# Mutational analysis of a helical minibinder on the flagellar protein FlgN

## The site and the starting design

The most distinctive residue of this site is an arginine on the target, a lone positive charge among alanines, valines and a glycine along one helix. It belongs to FlgN from Pseudomonadota, a chaperone for the proteins that join the flagellar hook to its filament. The binder is a 66-residue minibinder with two helices joined by a long acidic linker. All structures and outcomes below were computed, not measured, and no experiment has tested them.

Target, FlgN: MKRADAVLRLVRDMHSDAAAYRDLRTLLDAQFDAAVRHDAVAVRDIAGHIAESVERLDARRVLRVRLVTQLFGADARMDSMFDAMATDNGVRCRALWQELEEHVVECKRLNARNCALMSDQYEIMTRLLHGEDQTYAPA

Starting design: DEEEVQRQLRRQLREFRRKIREDDDDDDDDDDDDDDDKKKKDLEYLKDAIKMHIIIAELFKDAIEY

The two are predicted to dock like this:
Amino acid sequence: MKRADAVLRLVRDMHSDAAAYRDLRTLLDAQFDAAVRHDAVAVRDIAGHIAESVERLDARRVLRVRLVTQLFGADARMDSMFDAMATDNGVRCRALWQELEEHVVECKRLNARNCALMSDQYEIMTRLLHGEDQTYAPA
Amino acid sequence: DEEEVQRQLRRQLREFRRKIREDDDDDDDDDDDDDDDKKKKDLEYLKDAIKMHIIIAELFKDAIEY
């Protein structure tokens, strides 16, 4: 693949990732709301949509690593691509990359938030199912 | 080996999606001894979602590499 074609692919994929992360944040918020209202069907259905989105994001990450390595060497980073671009385009791409980093941080936080809530609910529900004789032995 | 860990995570994510599709085909009966069966199904749904979020947390560690 020529350098110009690979750079265009990387830029297009960064825009796709930005849109996908925005959608993922919406899904994570929707799942949190479903968990708060104890709608386990919705929680699981939304989890399927989240998994699909993450699979697509991971596939683009794998390709990105391969392209950057092929173009700029095994130790290369996205900065190598930005430095190789025309100044105006490099500045715009660097800003988009910084936006993606912020999205990842937020999605990590939302993912952990949802996991913590569901884990707490799971523990409570497990005790209710296994502690049906709790009315007899409080200690 | 990071490559083996990444392959296992991707496989687990695919298996999670397959399980969701299978449960959609088994979605049927809802009127019998519904209270205990619903609680058990809800518990299973929560467990599955938690497993998915743990897998995703591991994938996010490398989401913005380079």
């Amino acid at each position: 693949m020529k350098r110009a074609d690979a750079v265009l692919r990387l830029v297009r994929d960064m825009h796709s990732d930005a849109a996908a992360y925005r959608d993922l944040r919406t899904l994570l918020d929707a799942q949190f709301d479903a968990a708060v209202r104890h709608d386990a069907v919705a929680v699981r259905d939304i989890a399927g949509h989240i998994a699909e989105s993450v699979e697509r994001l991971d596939a683009r990450r794998v390709l990105r690593v391969r392209l950057v390595t092929q173009l700029f060497g095994a130790d290369a980073r996205m900065d190598s691509m930005f430095d190789a671009m025309a100044t105006d385009n490099g500045v715009r791409c660097r800003a988009l990359w910084q936006e993606l980093e912020e999205h990842v941080v937020e999605c990590k936080r939302l993912n952990a938030r949802n996991c913590a809530l569901m884990s707490d609910q799971y523990e409570i529900m497990t005790r209710l199912l296994h502690g049906e004789d709790q009315t007899y032995a409080p200690a | 080996d990071e490559e083996e860990v990444q392959r296992q995570l991707r496989r687990q994510l695919r298996e999670f999606r397959r399980k969701i599709r299978e449960d959609d085909d088994d979605d049927d009966d809802d009127d019998d001894d519904d209270d205990d069966d619903k609680k058990k199904k809800d518990l299973e749904y929560l467990k599955d979602a938690i497993k998915m979020h743990i897998i995703i947390a591991e994938l996010f560690k490398d989401a913005i590499e380079y």

The arginine is Arg44 of the target. In the starting model it was met from both binder helices, by Ile20 and Asp23 on helix 1 and by Tyr45 and Asp48 on helix 2. Further along, helix 1 lay over target residues Ala47, Ala51 and Glu55, while helix 2 ran past Tyr122, Met118 and Asn111. The C-terminal loop of the binder finished near target residue Trp97.

## The alanine patch and the Asn111 pocket

The first mutant was p.Phe16Ile + p.Lys47Arg. Binder Phe16, on helix 1, had rested against target Ala47 and Ala51, and binder Lys47, on helix 2, against target Tyr122. Predicted affinity was essentially unchanged, and the starting design stayed the running best. Ile16 lost any steady contact, whereas Arg47 kept Tyr122. Binder Asp24 gained a salt bridge with Arg44 as Asp48 lost its own, an exchange of like for like that may have helped to keep the balance.

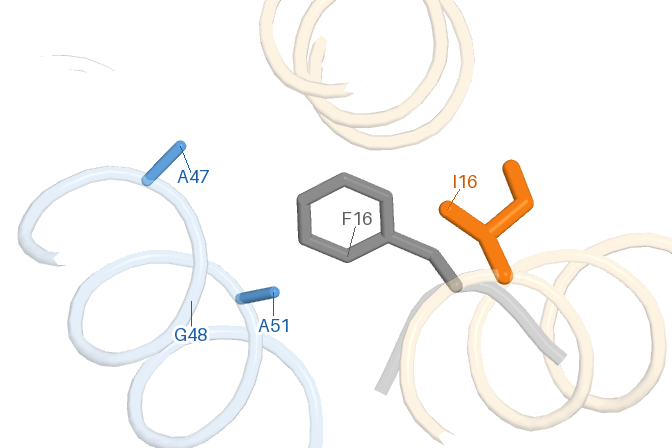
Close-up of p.Phe16Ile, with the old side chain in gray, the new one in orange and target residues Ala47, Gly48 and Ala51 in blue. These views use one predicted model apiece and draw its polar contacts as dashes; some don't hold up in repeat predictions, and the text doesn't count them.

The mutant p.Lys47Val + p.His53Tyr revisited Lys47 and its contact with Tyr122. Binder His53, in the middle of helix 2, had hydrogen-bonded through its side chain to target Gln31 and Asn111 and through its backbone to Asn111, while also contacting Cys115 and Met118. The pair was predicted to diminish binding by a large margin and was dropped. Val47 still met Tyr122, but Tyr53 kept only the backbone hydrogen bond and contacts with Asn111 and Cys115. Loss of the side chain's polar bonds probably contributed, though the two mutations were not separated.

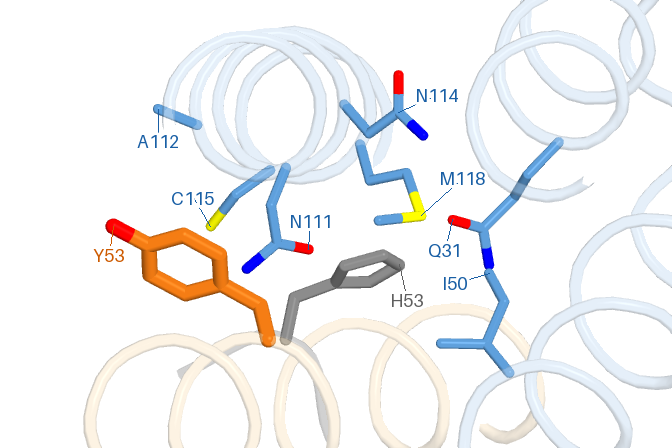
Close-up of p.His53Tyr, with target residues Gln31, Asn111, Cys115 and Met118 among those drawn.

## The edges of the interface and the centre of helix 2

The mutant p.Asp42His + p.Leu59Lys + p.Tyr66Val was also built on the starting design. Binder Asp42 had sat against target Ala40, Leu59 had only grazed Val54 and Asp58, and the terminal Tyr66 had covered Val65 and Val68 while sharing a backbone hydrogen bond with Met78. Predicted affinity held level, so the running best stood. His42 reached target His38, Ala40 and Met125, and Val66 touched Val68, Arg77 and Met78. Lys59 formed a salt bridge with target Asp58, but binder Arg10 lost its own to the same residue, which may be why no net gain appeared.

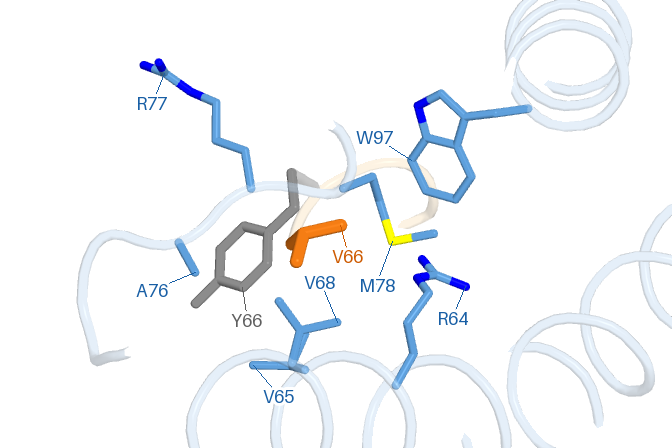
Close-up of p.Tyr66Val, with target residues Val65, Val68, Arg77 and Met78 among those drawn.

In p.Arg17Lys + p.Ile50Tyr + p.Met52Leu, binder Arg17 had lain over target Ala51 and Glu52 with a salt bridge to Glu55. Ile50 had contacted Met118, Ser119 and Tyr122, and Met52 had covered Ala47, Ile50 and Ala51. No real change in binding was predicted, and the mutant was not carried forward. Lys17 retained the salt bridge, Leu52 kept all three of its partners, and Tyr50 shifted to Cys115 and Ser119. Two of the three replacements preserved charge or greasy character, which plausibly explains the small effect.

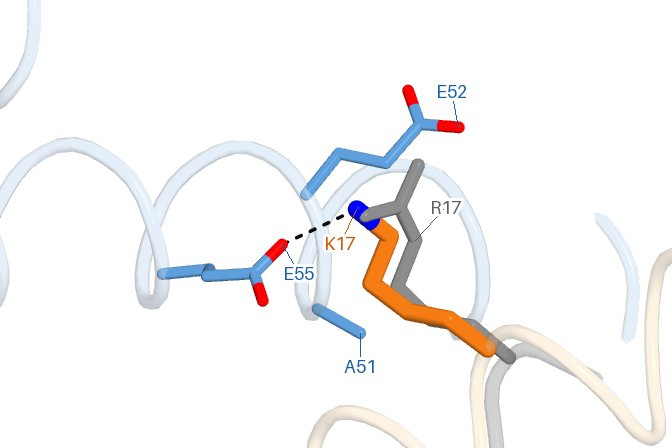
Close-up of p.Arg17Lys, with target residues Ala51, Glu52 and Glu55.

The mutant p.Arg17Lys + p.His53Tyr paired that same lysine, replacing the arginine beside Glu55, with tyrosine in place of the histidine bonded to Gln31 and Asn111. It was predicted to impair binding, and the starting design remained the running best. Lys17 kept its salt bridge with Glu55. Tyr53 touched Asn111, Ala112 and Cys115 but made no hydrogen bonds, and binder Met52 let go of Ala47 and Ile50. The missing polar bonds at position 53 are the likelier cause, since the charge at position 17 was preserved.

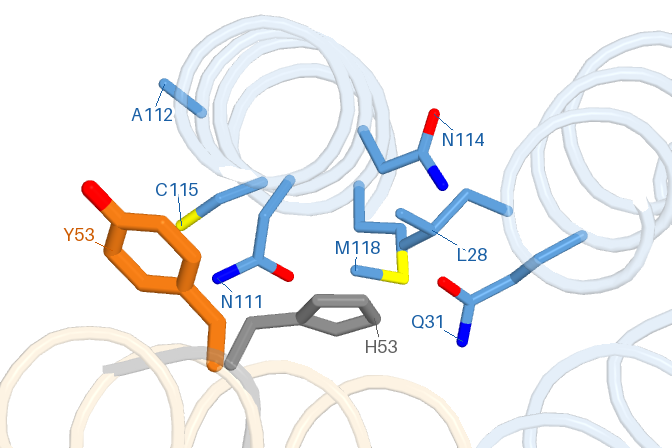
Close-up of p.His53Tyr beside p.Arg17Lys, with target residues Gln31, Asn111, Ala112 and Cys115 among those drawn.

For p.Lys19Glu + p.Leu43Arg + p.His53Tyr, binder Lys19 had scarcely met Arg44, Leu43 had nestled among target Tyr122, Met125 and Leu129, and His53 had held Gln31 and Asn111 as before. Predicted affinity was lower, and the mutant was set aside. Glu19 met Arg44 no better. Arg43 kept its neighbours and added a hydrogen bond to target Thr126, while Tyr53 retained only its backbone bond to Asn111. The new bond evidently did not compensate for the rest, perhaps because a charge was placed among largely nonpolar neighbours.

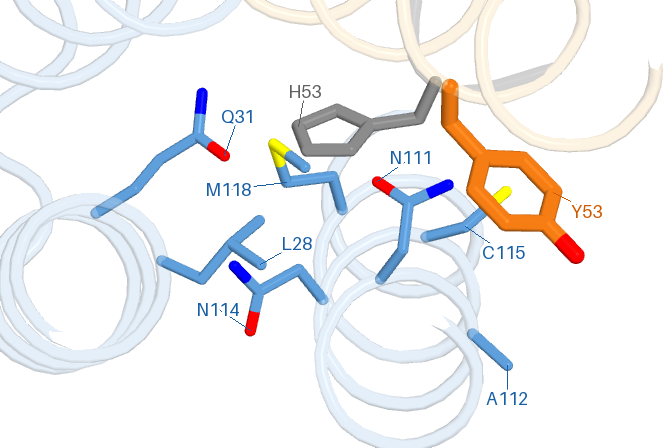
Close-up of p.His53Tyr beside p.Lys19Glu and p.Leu43Arg, with target residues Gln31, Asn111, Ala112 and Cys115 among those drawn.

## Helix 1 over Ala47, Gly48 and Ala51

The mutant p.Phe16Tyr + p.Arg17Leu + p.Asp24Gln changed one side of helix 1. Phe16 had contacted target Ala47 and Ala51, Arg17 had paired with Glu55, and Asp24 had no steady partner. The combination was predicted to improve binding and became the running best. Tyr16 kept Ala47, and Leu17 gave up the salt bridge to lie over Gly48, Ala51 and Glu52. Gln24 hydrogen-bonded to target Asp45. Around Arg44, binder Asp27 supplied the salt bridge in place of Asp23 and Asp48, and Tyr45 added a hydrogen bond. Removing a negative charge near Asp45 may have helped, but the three mutations cannot be ranked.

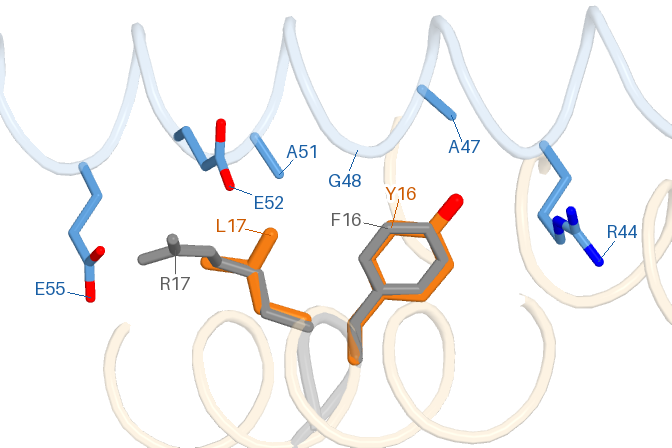
Close-up of p.Arg17Leu and p.Phe16Tyr, with target residues Arg44, Ala47, Gly48, Ala51, Glu52 and Glu55.

## The outer half of helix 2

On that new background came p.Ile50Thr + p.Phe60Leu. Ile50 had touched target Met118, Ser119 and Tyr122. Phe60 had covered Tyr21, Leu24, Cys107 and Lys108, with a backbone hydrogen bond to Lys108. Predicted affinity increased, and the double mutant became the running best. Thr50 merely skimmed Cys115, Met118 and Ser119, and Leu60 kept only Lys108. These smaller contacts do not explain the gain. Nearby, however, binder His53 reached target Ile50, Ile56 reached Asn111 and Leu59 settled on Val54, so better placement of neighbours is one possibility.

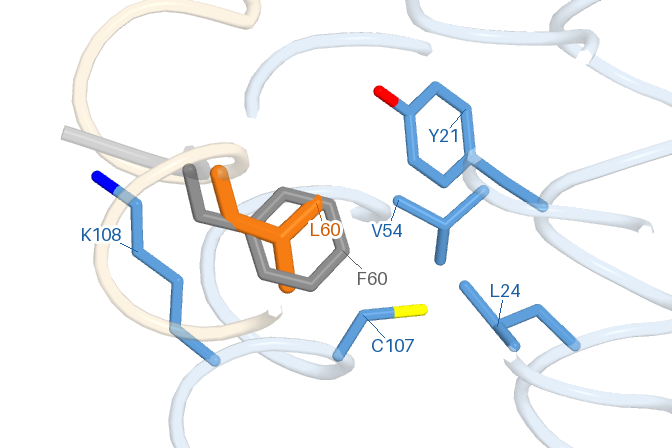
Close-up of p.Phe60Leu, with target residues Tyr21, Leu24, Val54, Cys107 and Lys108.

In p.Lys39Tyr + p.Thr50Asp + p.Leu59Val, Lys39 had grazed target Met125, Thr50 had made its light contacts near Met118, and Leu59 had rested on Val54. The mutant was predicted to impair binding, leaving the running best in place. Yet Tyr39 gained a hydrogen bond to the backbone of Met125, Asp50 gained one to Ser119, and Val59 touched both Val54 and Asp58. The contacts therefore do not account for the result; a charge at position 50, close to Met118, may have carried a cost.

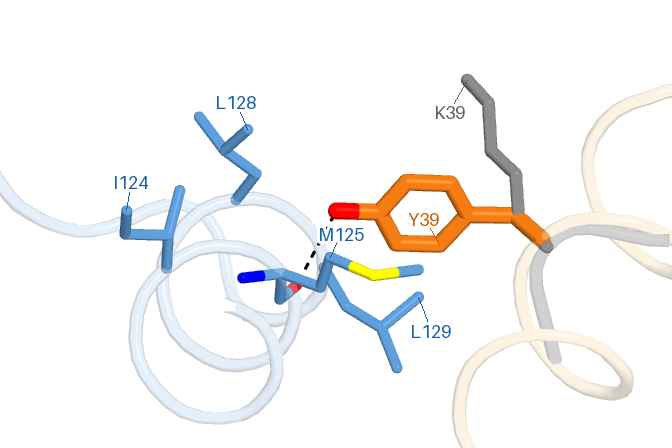
Close-up of p.Lys39Tyr, with target residues Ile124, Met125, Leu128 and Leu129.

## The C-terminal turn near Trp97

The mutant p.Thr50Val + p.Ile64Ala returned to Thr50 and also altered Ile64, a binder loop residue lying against target Trp97, Glu101 and Val104. Predicted affinity stayed about the same, and neither mutation was kept. Val50 gained firmer contact with Met118, while Ala64 lost Trp97 but kept Glu101 and Val104. The gain of one nonpolar contact may have offset the loss of another.

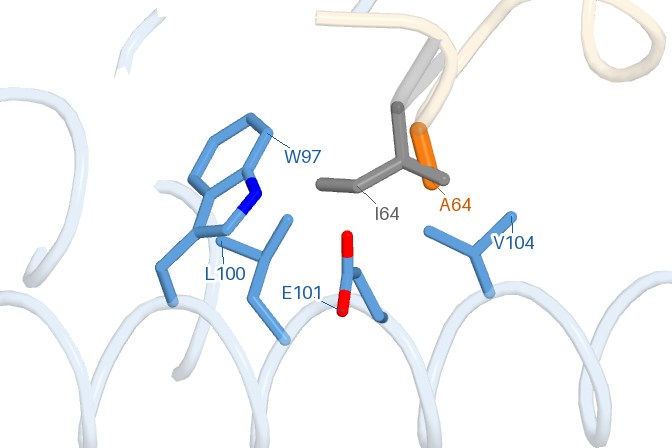
Close-up of p.Ile64Ala, with target residues Trp97, Leu100, Glu101 and Val104.

In p.Met52Tyr + p.Leu60Val, Met52 had covered target Ala47 and Ala51, and Leu60 had leaned on Lys108. Predicted affinity decreased, and the running best was unchanged. Tyr52 found no steady partner, and Val60 only skimmed its surroundings. Binder His53 also lost its packing against target Gln31 and Ile50, and Ile56 lost Asn111. Tyrosine was probably too bulky for the place methionine had occupied, although valine at position 60 may share the blame.

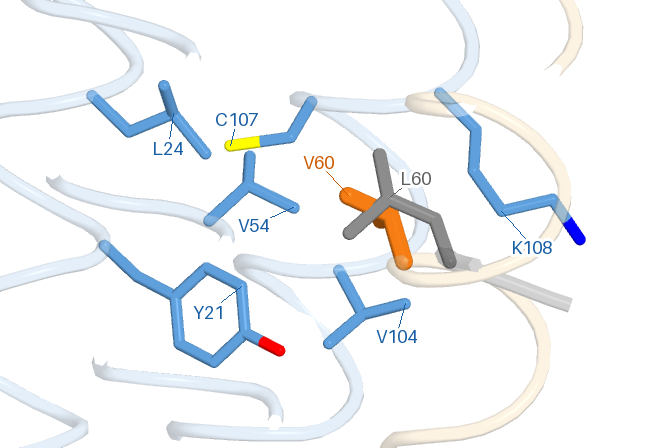
Close-up of p.Leu60Val, with target residues Tyr21, Leu24, Val54, Val104, Cys107 and Lys108.

The mutant p.Leu13Lys + p.Lys47Ile + p.Ile64Phe spanned both helices and the loop. Leu13 had sat on target Ala51 and Glu55, Lys47 on Tyr122, and Ile64 beside Trp97, Glu101 and Val104. It was predicted to diminish binding strongly and was rejected. Phe64 kept its partners and added Leu100, and Ile47 kept Tyr122, but Lys13 had no steady contact. Nearby, Arg14 lost its salt bridge with Glu55, Tyr16 lost Ala47 and Leu17 lost Gly48. Loss of the nonpolar side chain at position 13 is a likely contributor, not a proven one.

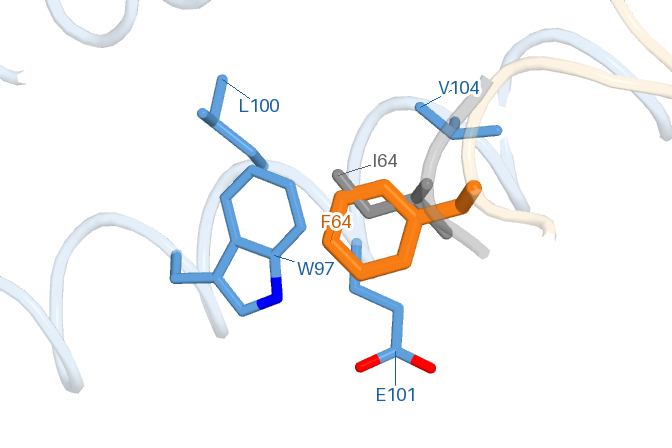
Close-up of p.Ile64Phe, with target residues Trp97, Leu100, Glu101 and Val104.

In p.Ile64Tyr + p.Tyr66Val, Ile64 again began against Trp97, Glu101 and Val104, and Tyr66 against Val65. Binding was predicted to be no stronger or weaker, so the running best was retained. Tyr64 hydrogen-bonded to target Asp17 and Tyr21 and spread over Arg64, Trp97 and Leu100, while Val66 still met Val65. Ile56 meanwhile lost Asn111, which may have offset part of the gain.

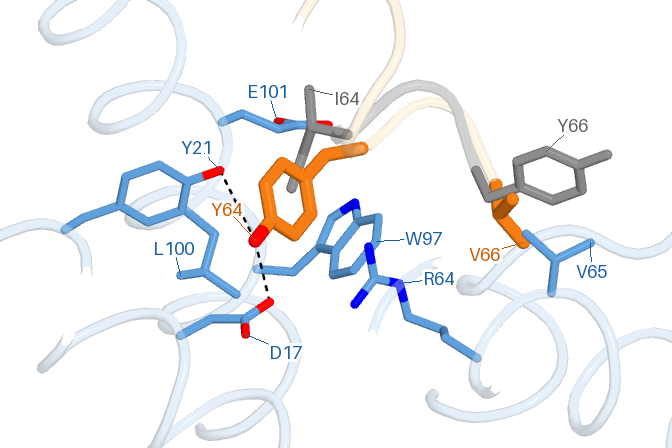
Close-up of p.Ile64Tyr and p.Tyr66Val, with target residues Asp17, Tyr21, Arg64, Val65, Trp97, Leu100 and Glu101.

## Arg44, Ala40 and the end of the target helix

The mutant p.Ile20Val + p.Asp42Ala touched both helices. Ile20 had rested against Arg44, and Asp42 against Ala40. It was predicted to boost binding and replaced the running best. Val20 kept Arg44, Ala42 lightly touched Ala40 and Met125, and the neighbouring Leu43 regained Leu129. Removing a charge beside nonpolar target residues is a plausible reason, though the contribution of valine was not isolated.

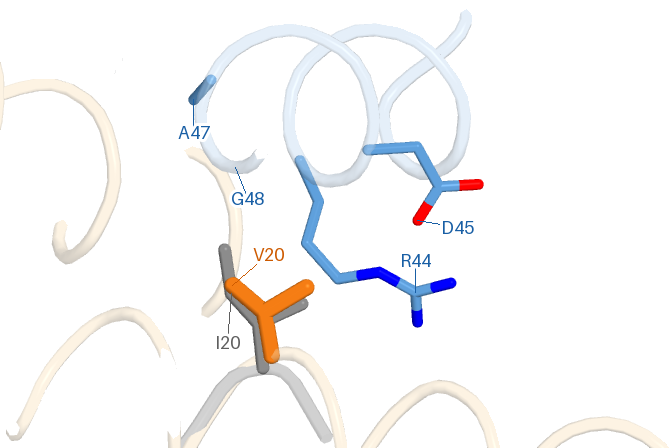
Close-up of p.Ile20Val, with target residues Arg44, Asp45, Ala47 and Gly48.

For p.Arg21Trp + p.Leu43Gln + p.Asp62Asn, Arg21 had only skimmed target Glu52, Leu43 had contacted Tyr122, Met125 and Leu129, and Asp62 had lain on Arg61. Predicted affinity was lower, and the mutant was discarded. Trp21 gained nothing, and Asn62 held Arg61 more loosely. Gln43 kept its three partners and hydrogen-bonded to Thr126. A polar group in these largely nonpolar surroundings may have cost more than that bond returned.

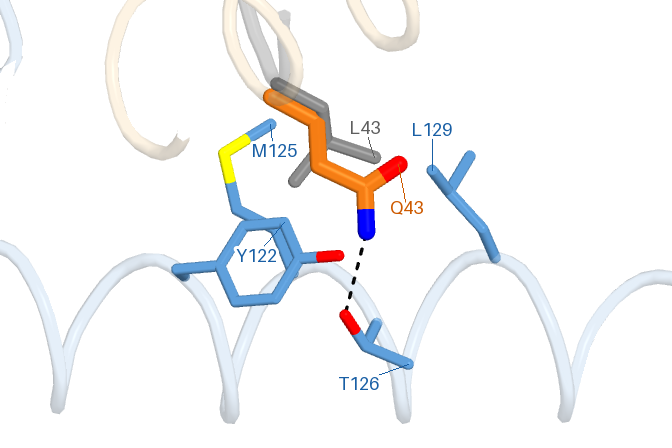
Close-up of p.Leu43Gln, with target residues Tyr122, Met125, Thr126 and Leu129.

In p.Tyr45Leu + p.Ala63Ile, Tyr45 had covered Ala40 and Val41 and hydrogen-bonded to Arg44, while Ala63 had touched Val104 and bonded through its backbone to Arg64. Predicted affinity was unaltered, and the running best stood. Leu45 kept the packing without the hydrogen bond. Ile63 kept its backbone bond and extended over Leu57, Asp58 and Arg61, a larger nonpolar contact that may have made up the difference.

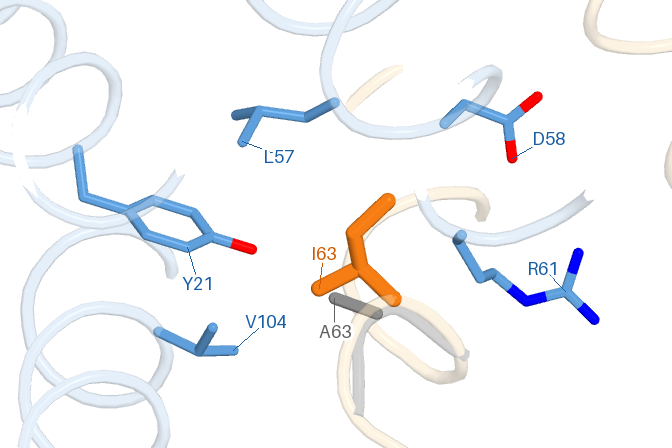
Close-up of p.Ala63Ile, with target residues Tyr21, Leu57, Asp58, Arg61 and Val104.

The mutant p.Ile56Val + p.Ile64Met changed Ile56, which had contacted Val54 and Asn111, and Ile64, still against Trp97, Glu101 and Val104. Its predicted affinity matched that of the running best, which was therefore kept. Val56 held both partners, and Met64 added Leu100. One nonpolar side chain had replaced another at each position, consistent with the flat result.

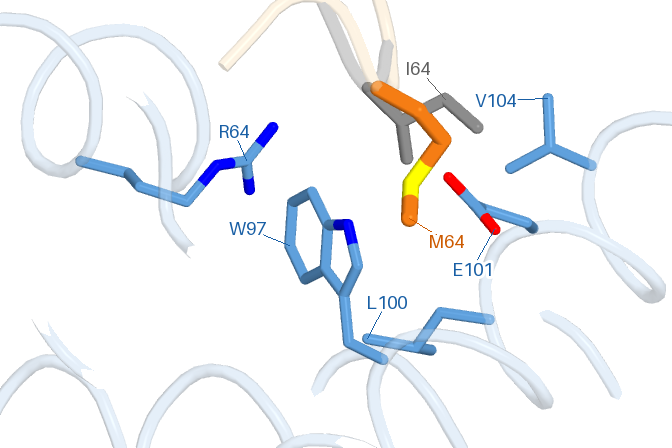
Close-up of p.Ile64Met, with target residues Arg64, Trp97, Leu100, Glu101 and Val104.

## The final interface and what the site favors

The best design overall was the p.Ile20Val + p.Asp42Ala mutant, which also carried p.Phe16Tyr, p.Arg17Leu, p.Asp24Gln, p.Ile50Thr and p.Phe60Leu. Its predicted affinity was far higher than that of the starting design.

Final design: DEEEVQRQLRRQLREYLRKVREDQDDDDDDDDDDDDDKKKKALEYLKDATKMHIIIAELLKDAIEY

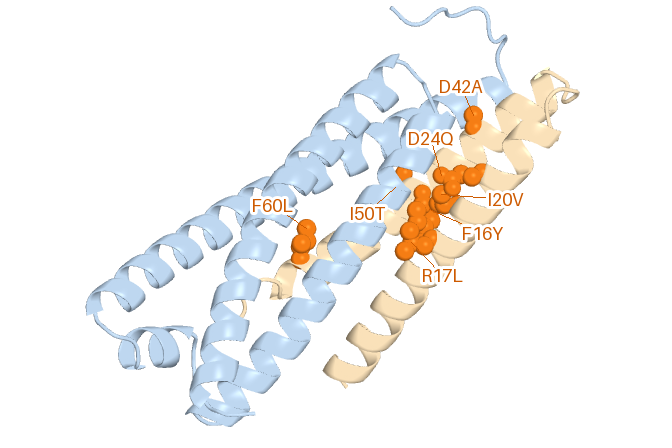
The whole final complex, with the target in pale blue, the binder in pale orange and the side chains that differ from the start as orange spheres.

The predictions favor histidine at binder position 53, where it bonds to target Gln31 and Asn111; every mutant with tyrosine there fared worse, though never with tyrosine alone. Position 43 favors leucine against Tyr122, Met125 and Leu129, since arginine and glutamine both appeared in mutants of lower predicted affinity despite bonding to Thr126. Leucine at 13 and methionine or leucine at 52 suit the alanine patch, while lysine at 13 and tyrosine at 52 are best avoided, again judging from combinations. Position 47 seems to prefer a positive charge: arginine was tolerated, but valine and isoleucine each occurred in a mutant with a large predicted loss.

Arg44 calls for acidic residues nearby, and several binder aspartates could fill that role. Away from it, the modelled gains came with fewer charges, through leucine at 17, glutamine at 24 and alanine at 42, all in combinations. Position 50 accepted threonine, tyrosine or valine, but aspartate is doubtful. Position 64 near Trp97 tolerated alanine, tyrosine and methionine, so it offers freedom rather than an evident route to higher predicted affinity.